# Shaping a nanobody against dihydroneopterin aldolase

Our target is bacterial 7,8-dihydroneopterin aldolase: MSVKGDRITLSNMVFYGYHGVFEGEKELGQRFEVDVELHMSLLVPGQTDDLEQSVNYVDVYTIVQDIVQERTYNLIEAVAENIAGEILSAYSVDYVVVRVRKPSVPMGGVIDHVEVEITRHSRG

Our starting nanobody, numbered sequentially along its chain: QVQLQESGGGLVQAGGSLRLSCAASGRDDSVRAMGWFRQAPGKEREFVAAIYSIASYTNYADSVKGRFTISRDNAKNTVYLQMNSLKPEDTAVYYCAAGQFLSRRGKADYWGQGTQVTVSS

Co-folded model of the target and the binder:
Amino acid sequence: MSVKGDRITLSNMVFYGYHGVFEGEKELGQRFEVDVELHMSLLVPGQTDDLEQSVNYVDVYTIVQDIVQERTYNLIEAVAENIAGEILSAYSVDYVVVRVRKPSVPMGGVIDHVEVEITRHSRG
Amino acid sequence: QVQLQESGGGLVQAGGSLRLSCAASGRDDSVRAMGWFRQAPGKEREFVAAIYSIASYTNYADSVKGRFTISRDNAKNTVYLQMNSLKPEDTAVYYCAAGQFLSRRGKADYWGQGTQVTVSS
């Protein structure tokens, strides 16, 4: 039985990546910032002190790092979607929230960043 | 320092199967991933598959997804690539690689010498 509101949050993971529709973005790259929320009950792992009842967030960090740093997509929506998909494939969570921020925007520096946020639920 | 030795390459007919092995020797505690790249004549080396020890995370190039399976035997420090439904375009030298990350752009810390896989029609 899940406890509402429980989650593990990995905040502001920063990687250098080559995502974007413009050739300059694909060649030069830029910093990307990612948040991941794993929405799941933490009651059992909290009671047992047993990592196997939870999610190892080092593993989640590694997945995010691989996708952002080592893959190339045109849209940060695709980056977020792939992060969510891999996490849901690898772990039994209720749902995941993924935020991807792209701070270098070719609009003259009037904006701090563009952020995509998605929520994806497990199949079960 | 890590040394990688591939085995299991050879000649196989289209539709057939091969299993590649990569035995790692030596030690480098920063190694978190092992996997395979391949290079056909006149082409750039391309990513095939990777397995990460800490994350239990695997990923595959789109061209091999559903046909190839990467696995690891931690007791033997050996990584396997089971290649099924082989096609002539899978013909290449297959290189085992290891490192903290395996870049789809060809970055790895250690490389094997390669093993030839030839798929004939």

Every structure and binding outcome here comes from prediction, and none from measurement.

## Round 1: Tyr57Leu

The Tyr57Leu variant is predicted to bind less avidly than the starting design. The binder's Tyr57, in CDR2, rests against target Ile63, Asp66 and Glu86 and hydrogen-bonds to Asp66 and Arg71. Leucine yields no reliable pose, perhaps because it offers neither the broad ring nor the hydroxyl. We keep tyrosine.

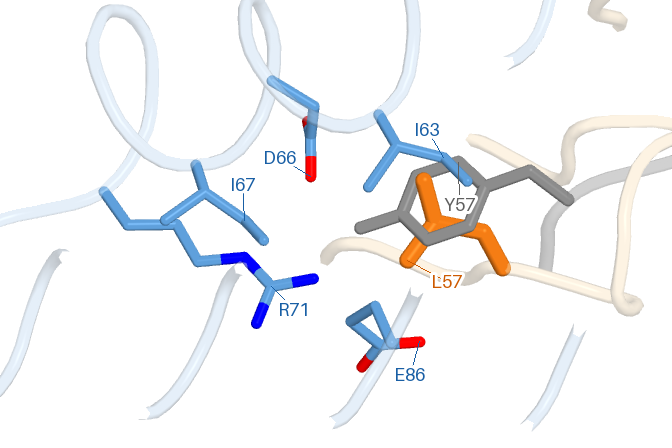
Tyr57Leu, with the old side chain gray, the new one orange, and target Ile63, Asp66, Arg71 and Glu86 blue. Dashes in these pictures mark polar contacts in a single prediction; the text goes by what most predictions agree on, which may be fewer bonds.

## Round 2: Tyr52Gly

The CDR2 swap Tyr52Gly is predicted to weaken binding. The binder's Tyr52 leans on Thr62 in a target helix. Glycine removes that side chain and frees the backbone; either could explain why the binder's placement becomes uncertain.

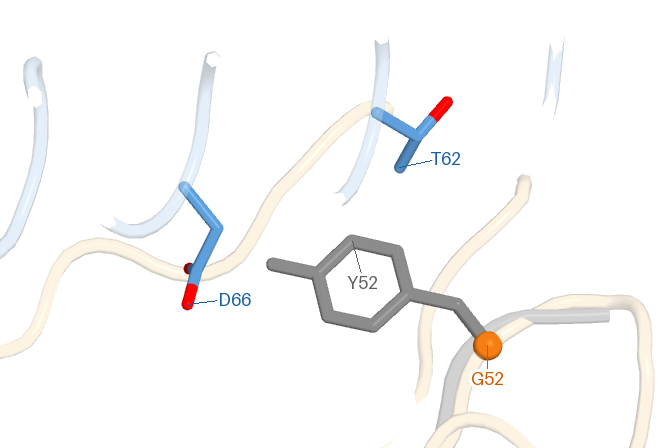
Tyr52Gly laid onto the earlier pose, beside target Thr62 and Asp66.

## Round 3: Tyr52Gln

With Tyr52Gln present, the binder's hold is expected to loosen. Glutamine can still hydrogen-bond, yet no convincing pose emerges. A flexible polar chain seems a poor substitute for the ring against target Thr62.

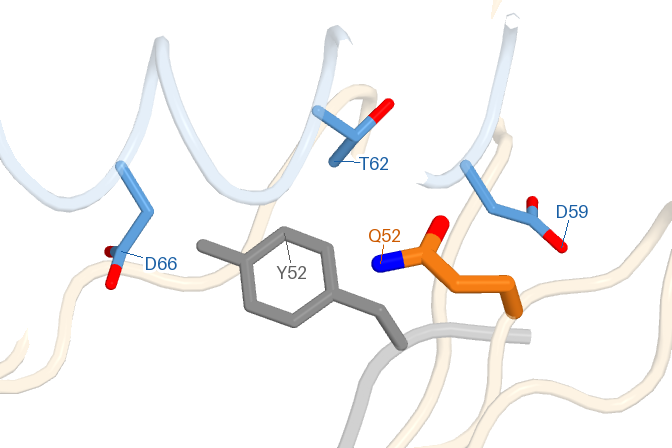
Tyr52Gln near target Asp59, Thr62 and Asp66.

## Round 4: Tyr52His and Tyr57Ile

The variant with Tyr52His and Tyr57Ile is predicted to bind less avidly than the best design so far. We shrink the ring beside target Thr62 and remove the tyrosine that bonds to target Asp66 and Arg71. The new arrangement is unclear, and we cannot divide the blame.

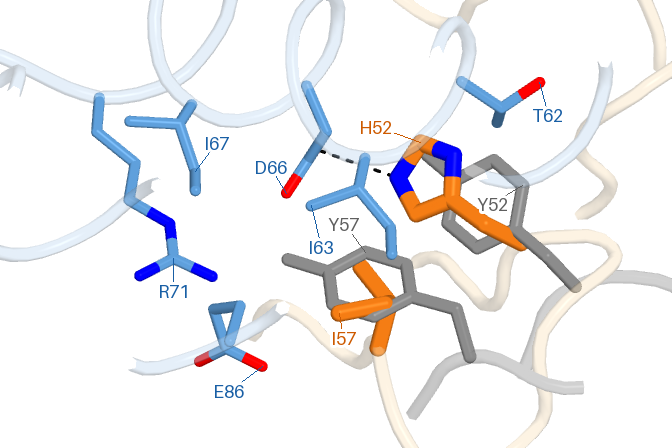
Tyr52His and Tyr57Ile with target Thr62, Ile63, Asp66 and Arg71.

## Round 5: Leu102Lys

In CDR3, Leu102Lys weakens predicted binding. The binder's Leu102 has no consistent partner on the target, and the lysine variant cannot be placed with confidence. The contacts don't explain this loss.

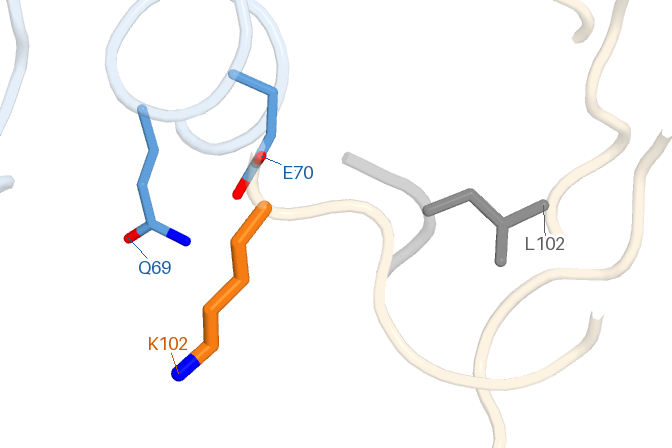
Leu102Lys laid onto the earlier pose, near target Gln69 and Glu70.

## Round 6: Phe101Trp

Put in Phe101Trp, and the binder's hold is expected to slacken. Its Phe101, in CDR3, lies against target Gln65. Tryptophan is also aromatic, but leaves the pose unresolved, so its larger ring may fit poorly along this helix.

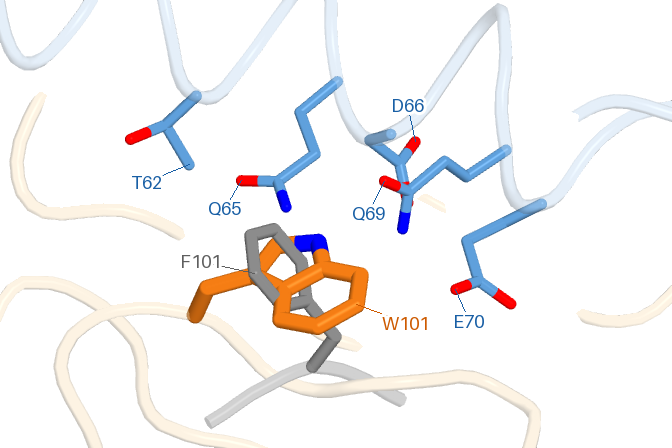
Phe101Trp beside target Gln65, Asp66 and Glu70.

## Round 7: Ile54Val and Phe101Asn

The variant carrying Ile54Val and Phe101Asn is predicted to bind less avidly than the best design so far. Valine trims the CDR2 side chain resting on target Asp59, while asparagine replaces the ring against target Gln65. Both could cost packing surface, though we have no dependable pose to check.

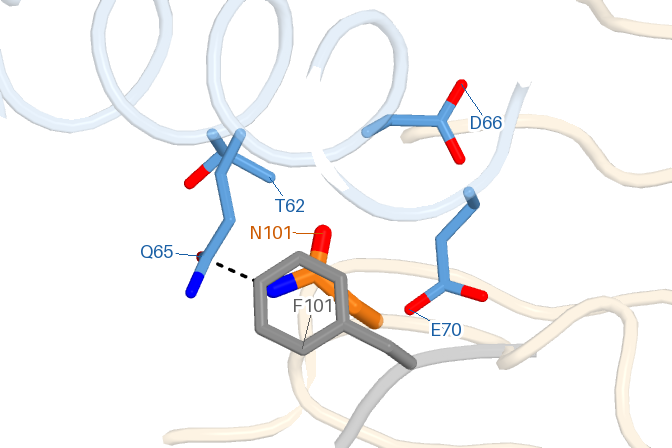
Phe101Asn with target Thr62, Gln65, Asp66 and Glu70.

## Round 8: Tyr52Phe and Leu102Lys

Across CDR2 and CDR3, Tyr52Phe and Leu102Lys are predicted to weaken binding. Phenylalanine keeps the ring that meets target Thr62 and drops only the hydroxyl, but the pose is uncertain. Remember that Leu102Lys loses on its own, so we learn little about that hydroxyl.

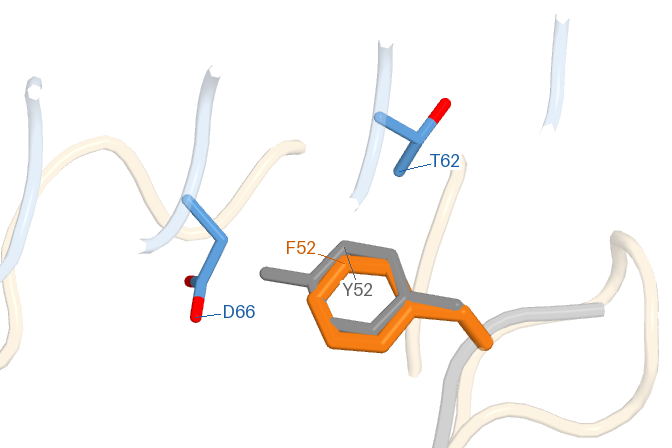
Tyr52Phe laid onto the earlier pose, beside target Thr62 and Asp66.

## Round 9: Tyr52Phe and Leu102Asn

With Tyr52Phe and Leu102Asn present, the hold is expected to loosen. Binder position 102 now stays uncharged, and we still get no trustworthy pose. The cause could be the missing hydroxyl, the missing leucine, or both. The starting design remains our best so far.

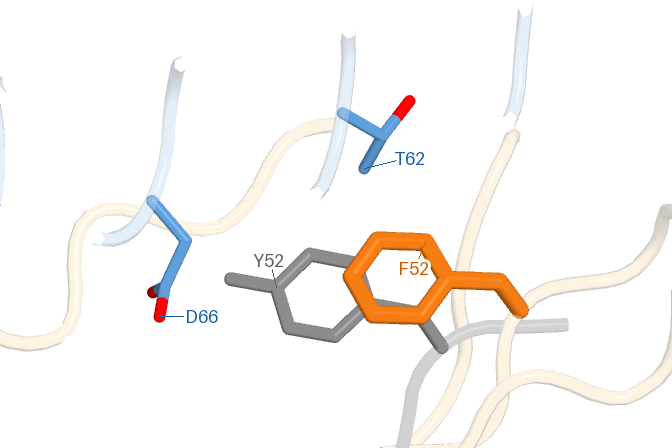
Tyr52Phe near target Thr62 and Asp66.

## Round 10: Asn59Val

The Asn59Val variant is predicted to bind more avidly than the best design so far. The binder's Asn59, in CDR2, hydrogen-bonds to target Asp66, which valine only brushes. Meanwhile, the binder's Arg104 gains a salt bridge to that same aspartate.

Removing one polar partner may free the carboxylate for another, so a lost hydrogen bond need not be a net loss. We carry Val59 forward.

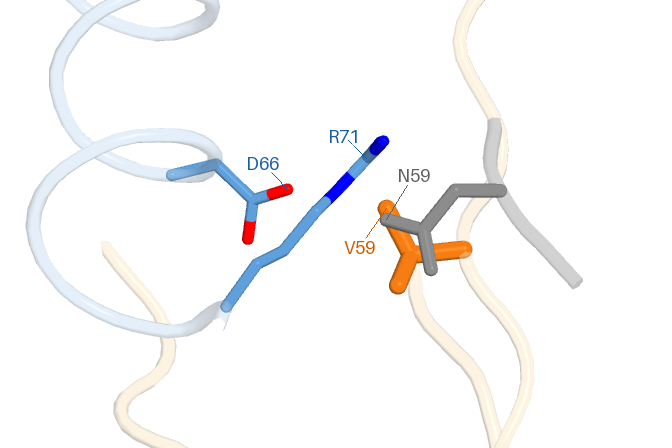
Asn59Val beside target Asp66 and Arg71.

## Round 11: Tyr57Asn and Gln100Tyr

The loop swaps Tyr57Asn and Gln100Tyr are predicted to weaken binding sharply. The binder's Gln100, in CDR3, only grazes target Thr62, whereas its Tyr57 reaches target Ile63, Asp66, Arg71 and Glu86. Asparagine is probably too short to span those partners, but with two swaps and no settled pose, we cannot clear the new tyrosine either.

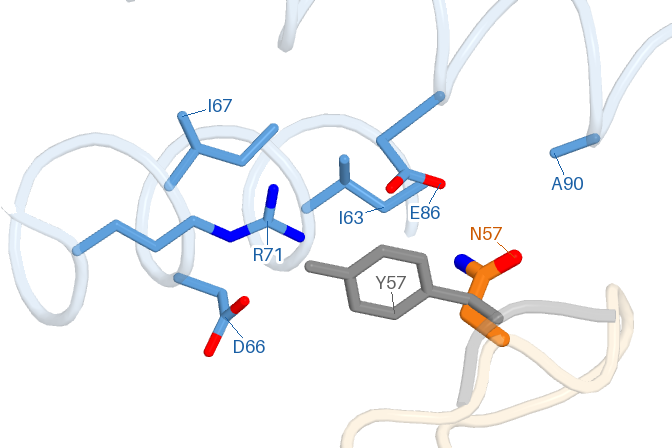
Tyr57Asn laid onto the earlier pose, among target Ile63, Asp66, Arg71 and Glu86.

## Round 12: Tyr52Phe and Tyr57Gly

Once Tyr52Phe and Tyr57Gly are in, the hold is expected to loosen greatly. Glycine strips away the side chain that packs on target Ile63 and bonds to Asp66 and Arg71, and the binder's placement becomes doubtful. That fits the other losses involving Tyr57, although Tyr52Phe may contribute.

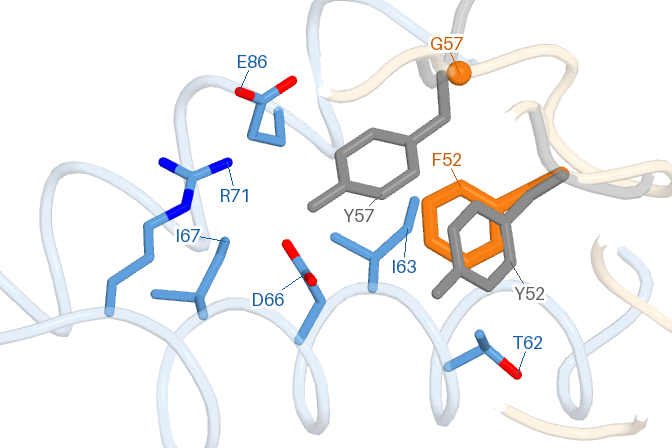
Tyr52Phe and Tyr57Gly laid onto the earlier pose, with target Thr62, Ile63, Asp66 and Arg71.

## Round 13: Ile54Lys and Ser103Pro

The variant with Ile54Lys and Ser103Pro is predicted to bind more avidly than the best design so far. The binder's Ile54 sits against target Asp59 and Tyr91, while lysine finds no lasting partner. In CDR3, proline skims target Glu70, just as serine does.

The contacts don't account for this gain. Proline might stiffen the loop, or lysine might suit the acidic surface from a distance, but neither is tested alone. We carry both forward.

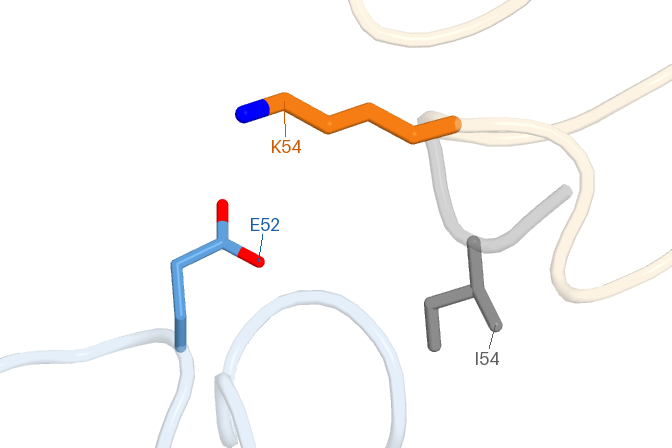
Ile54Lys with target Glu52, the old binder laid onto the new pose.

## Round 14: Phe101Asp and Arg104Ser

The CDR3 pair Phe101Asp and Arg104Ser greatly weakens predicted binding. By now the binder's Phe101 lies across target Thr62, Gln65, Asp66 and Glu70. Its Arg104 forms a salt bridge with target Asp66 and a backbone hydrogen bond with Glu70, though it sits near the target's positive Arg71.

The variant has no clear pose. Plausibly, aspartate is repelled by the target's acids, while serine gives up the salt bridge. We keep neither.

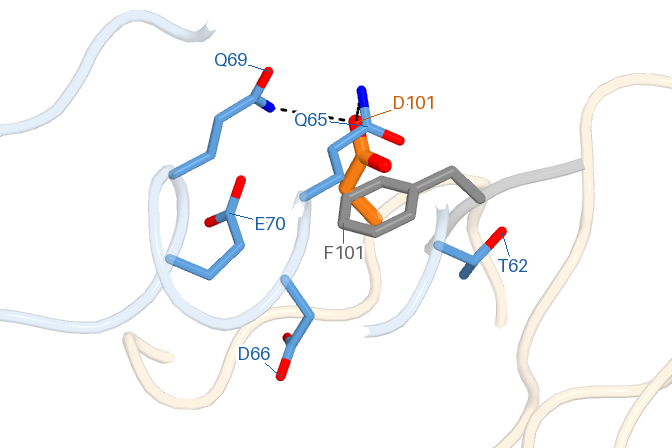
Phe101Asp beside target Thr62, Gln65, Asp66 and Glu70.

## Round 15: Pro103Ser and Arg104Asp

Provided Pro103Ser and Arg104Asp are present, the hold is expected to tighten. Binder position 104 gives up its salt bridge to target Asp66, but no longer brings a like charge near Arg71. Instead, the new aspartate packs against target Arg71, forms a salt bridge with it, and hydrogen-bonds to the backbone of target Thr72. Its own backbone bonds to that of target Glu70. The restored serine only brushes Glu70 and Arg71.

The whole pose shifts. Binder Arg32 and Tyr52 gain hydrogen bonds to target Thr62 and Asp66, respectively, and framework Phe47 settles against target Arg71. In exchange, binder Arg32 leaves target Val58, binder Phe101 leaves target Thr62, and binder Tyr57 loses its bond to target Arg71.

Charge reversal looks the likelier cause, although it isn't isolated. We keep both swaps.

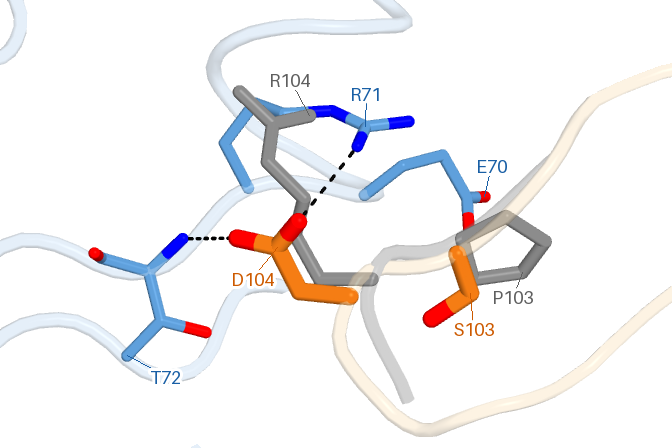
Pro103Ser and Arg104Asp with target Glu70, Arg71 and Thr72, the old binder laid onto the new pose.

## Round 16: Ala55Lys and Leu102Gln

The variant with Ala55Lys and Leu102Gln is predicted to bind far less avidly than the best design so far. The binder's Ala55, in CDR2, nestles against target Asp59, and its Leu102 makes a backbone hydrogen bond with target Arg71. Lysine may be too bulky despite its complementary charge, or glutamine may disturb CDR3. Without a credible pose, we cannot tell.

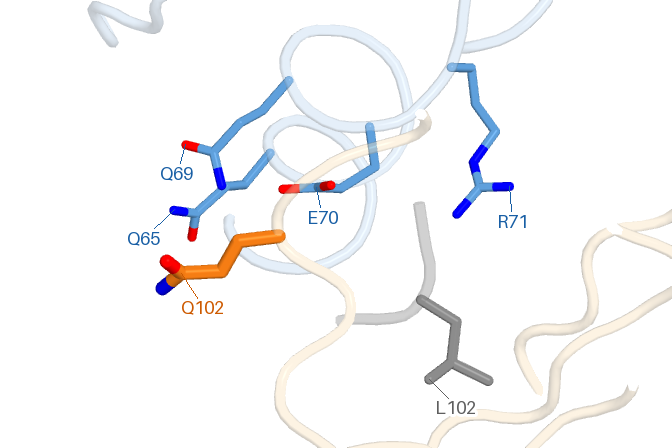
Leu102Gln laid onto the earlier pose, near target Gln69, Glu70 and Arg71.

## Round 17: Ser53Trp and Lys54Ile

In CDR2, Ser53Trp and Lys54Ile are predicted to strengthen binding. The binder's Lys54 hardly reaches target Asp59, whereas isoleucine packs against Asp59, Thr62 and Ile63. Binder position 53 has no regular contact as either serine or tryptophan. Elsewhere, binder Ser103 gains packing on target Glu70, and binder Tyr52 loses its packing on target Thr62.

Isoleucine appears to suit the shifted pose, even though round 13 improves without it, but tryptophan could be helping indirectly. Both go forward.

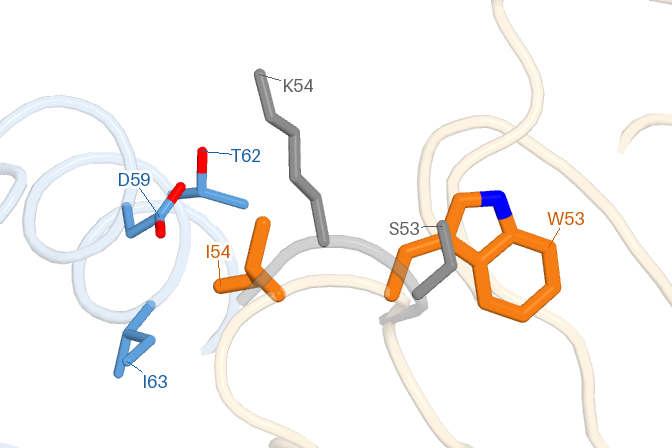
Ser53Trp and Lys54Ile with target Asp59, Thr62 and Ile63.

## Round 18: Tyr52Leu and Ser103Asn

With Tyr52Leu and Ser103Asn present, the hold is expected to loosen greatly. The binder's Tyr52 and Ser103 now pack against and hydrogen-bond to target Asp66 and Glu70, respectively. Leucine's side chain cannot hydrogen-bond, and asparagine may be too large for serine's place. No firm pose emerges, and we drop both.

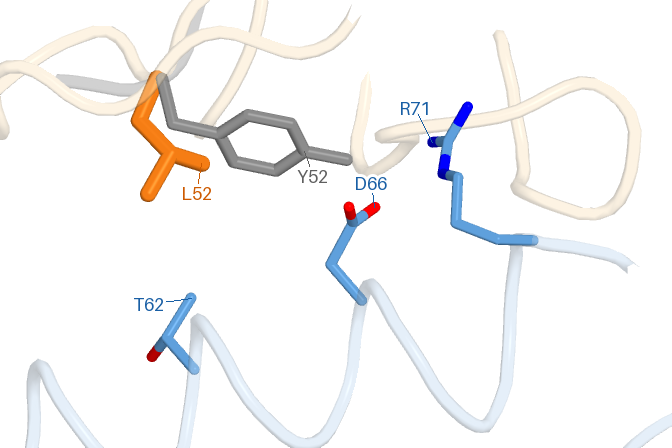
Tyr52Leu laid onto the earlier pose, beside target Thr62, Asp66 and Arg71.

## What this target wants

Our overall best design comes from round 17: QVQLQESGGGLVQAGGSLRLSCAASGRDDSVRAMGWFRQAPGKEREFVAAIYWIASYTVYADSVKGRFTISRDNAKNTVYLQMNSLKPEDTAVYYCAAGQFLSDRGKADYWGQGTQVTVSS

It differs from the start by Ser53Trp, Asn59Val and Arg104Asp. Its predicted binding is far better, and its interface is modelled with confidence.

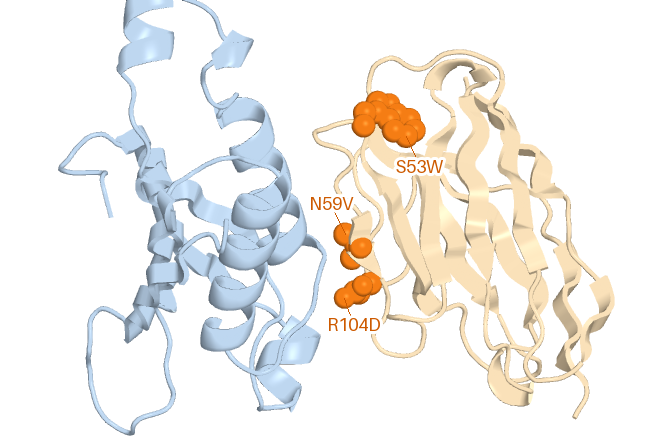
The final complex, with the target pale blue, the binder pale orange, and side chains that differ from the start as orange spheres.

So what do the predictions favor? Along the target helix, they favor binder tyrosines at 52 and 57, both hydrogen-bonding to target Asp66, and phenylalanine at 101 against target Gln65, Asp66 and Glu70. In the final pose, binder Ile54 adds branched, nonpolar packing, and binder Arg32 bonds to target Thr62.

Around target Arg71, they favor a compact valine at binder position 59 and, apparently, an acid at 104, supported by framework Phe47. The binder's small, polar Ser103 bonds to target Glu70, and its Arg105 rests on target Tyr18.

They argue against replacing either tyrosine or Phe101, and against lysine at binder position 102. Other polar residues there, and lysine at 55, are suspect, though they appear only in paired swaps. Finally, they favor matching charge locally: this surface is rich in acids, yet next to target Arg71 the preferred design carries a negative charge.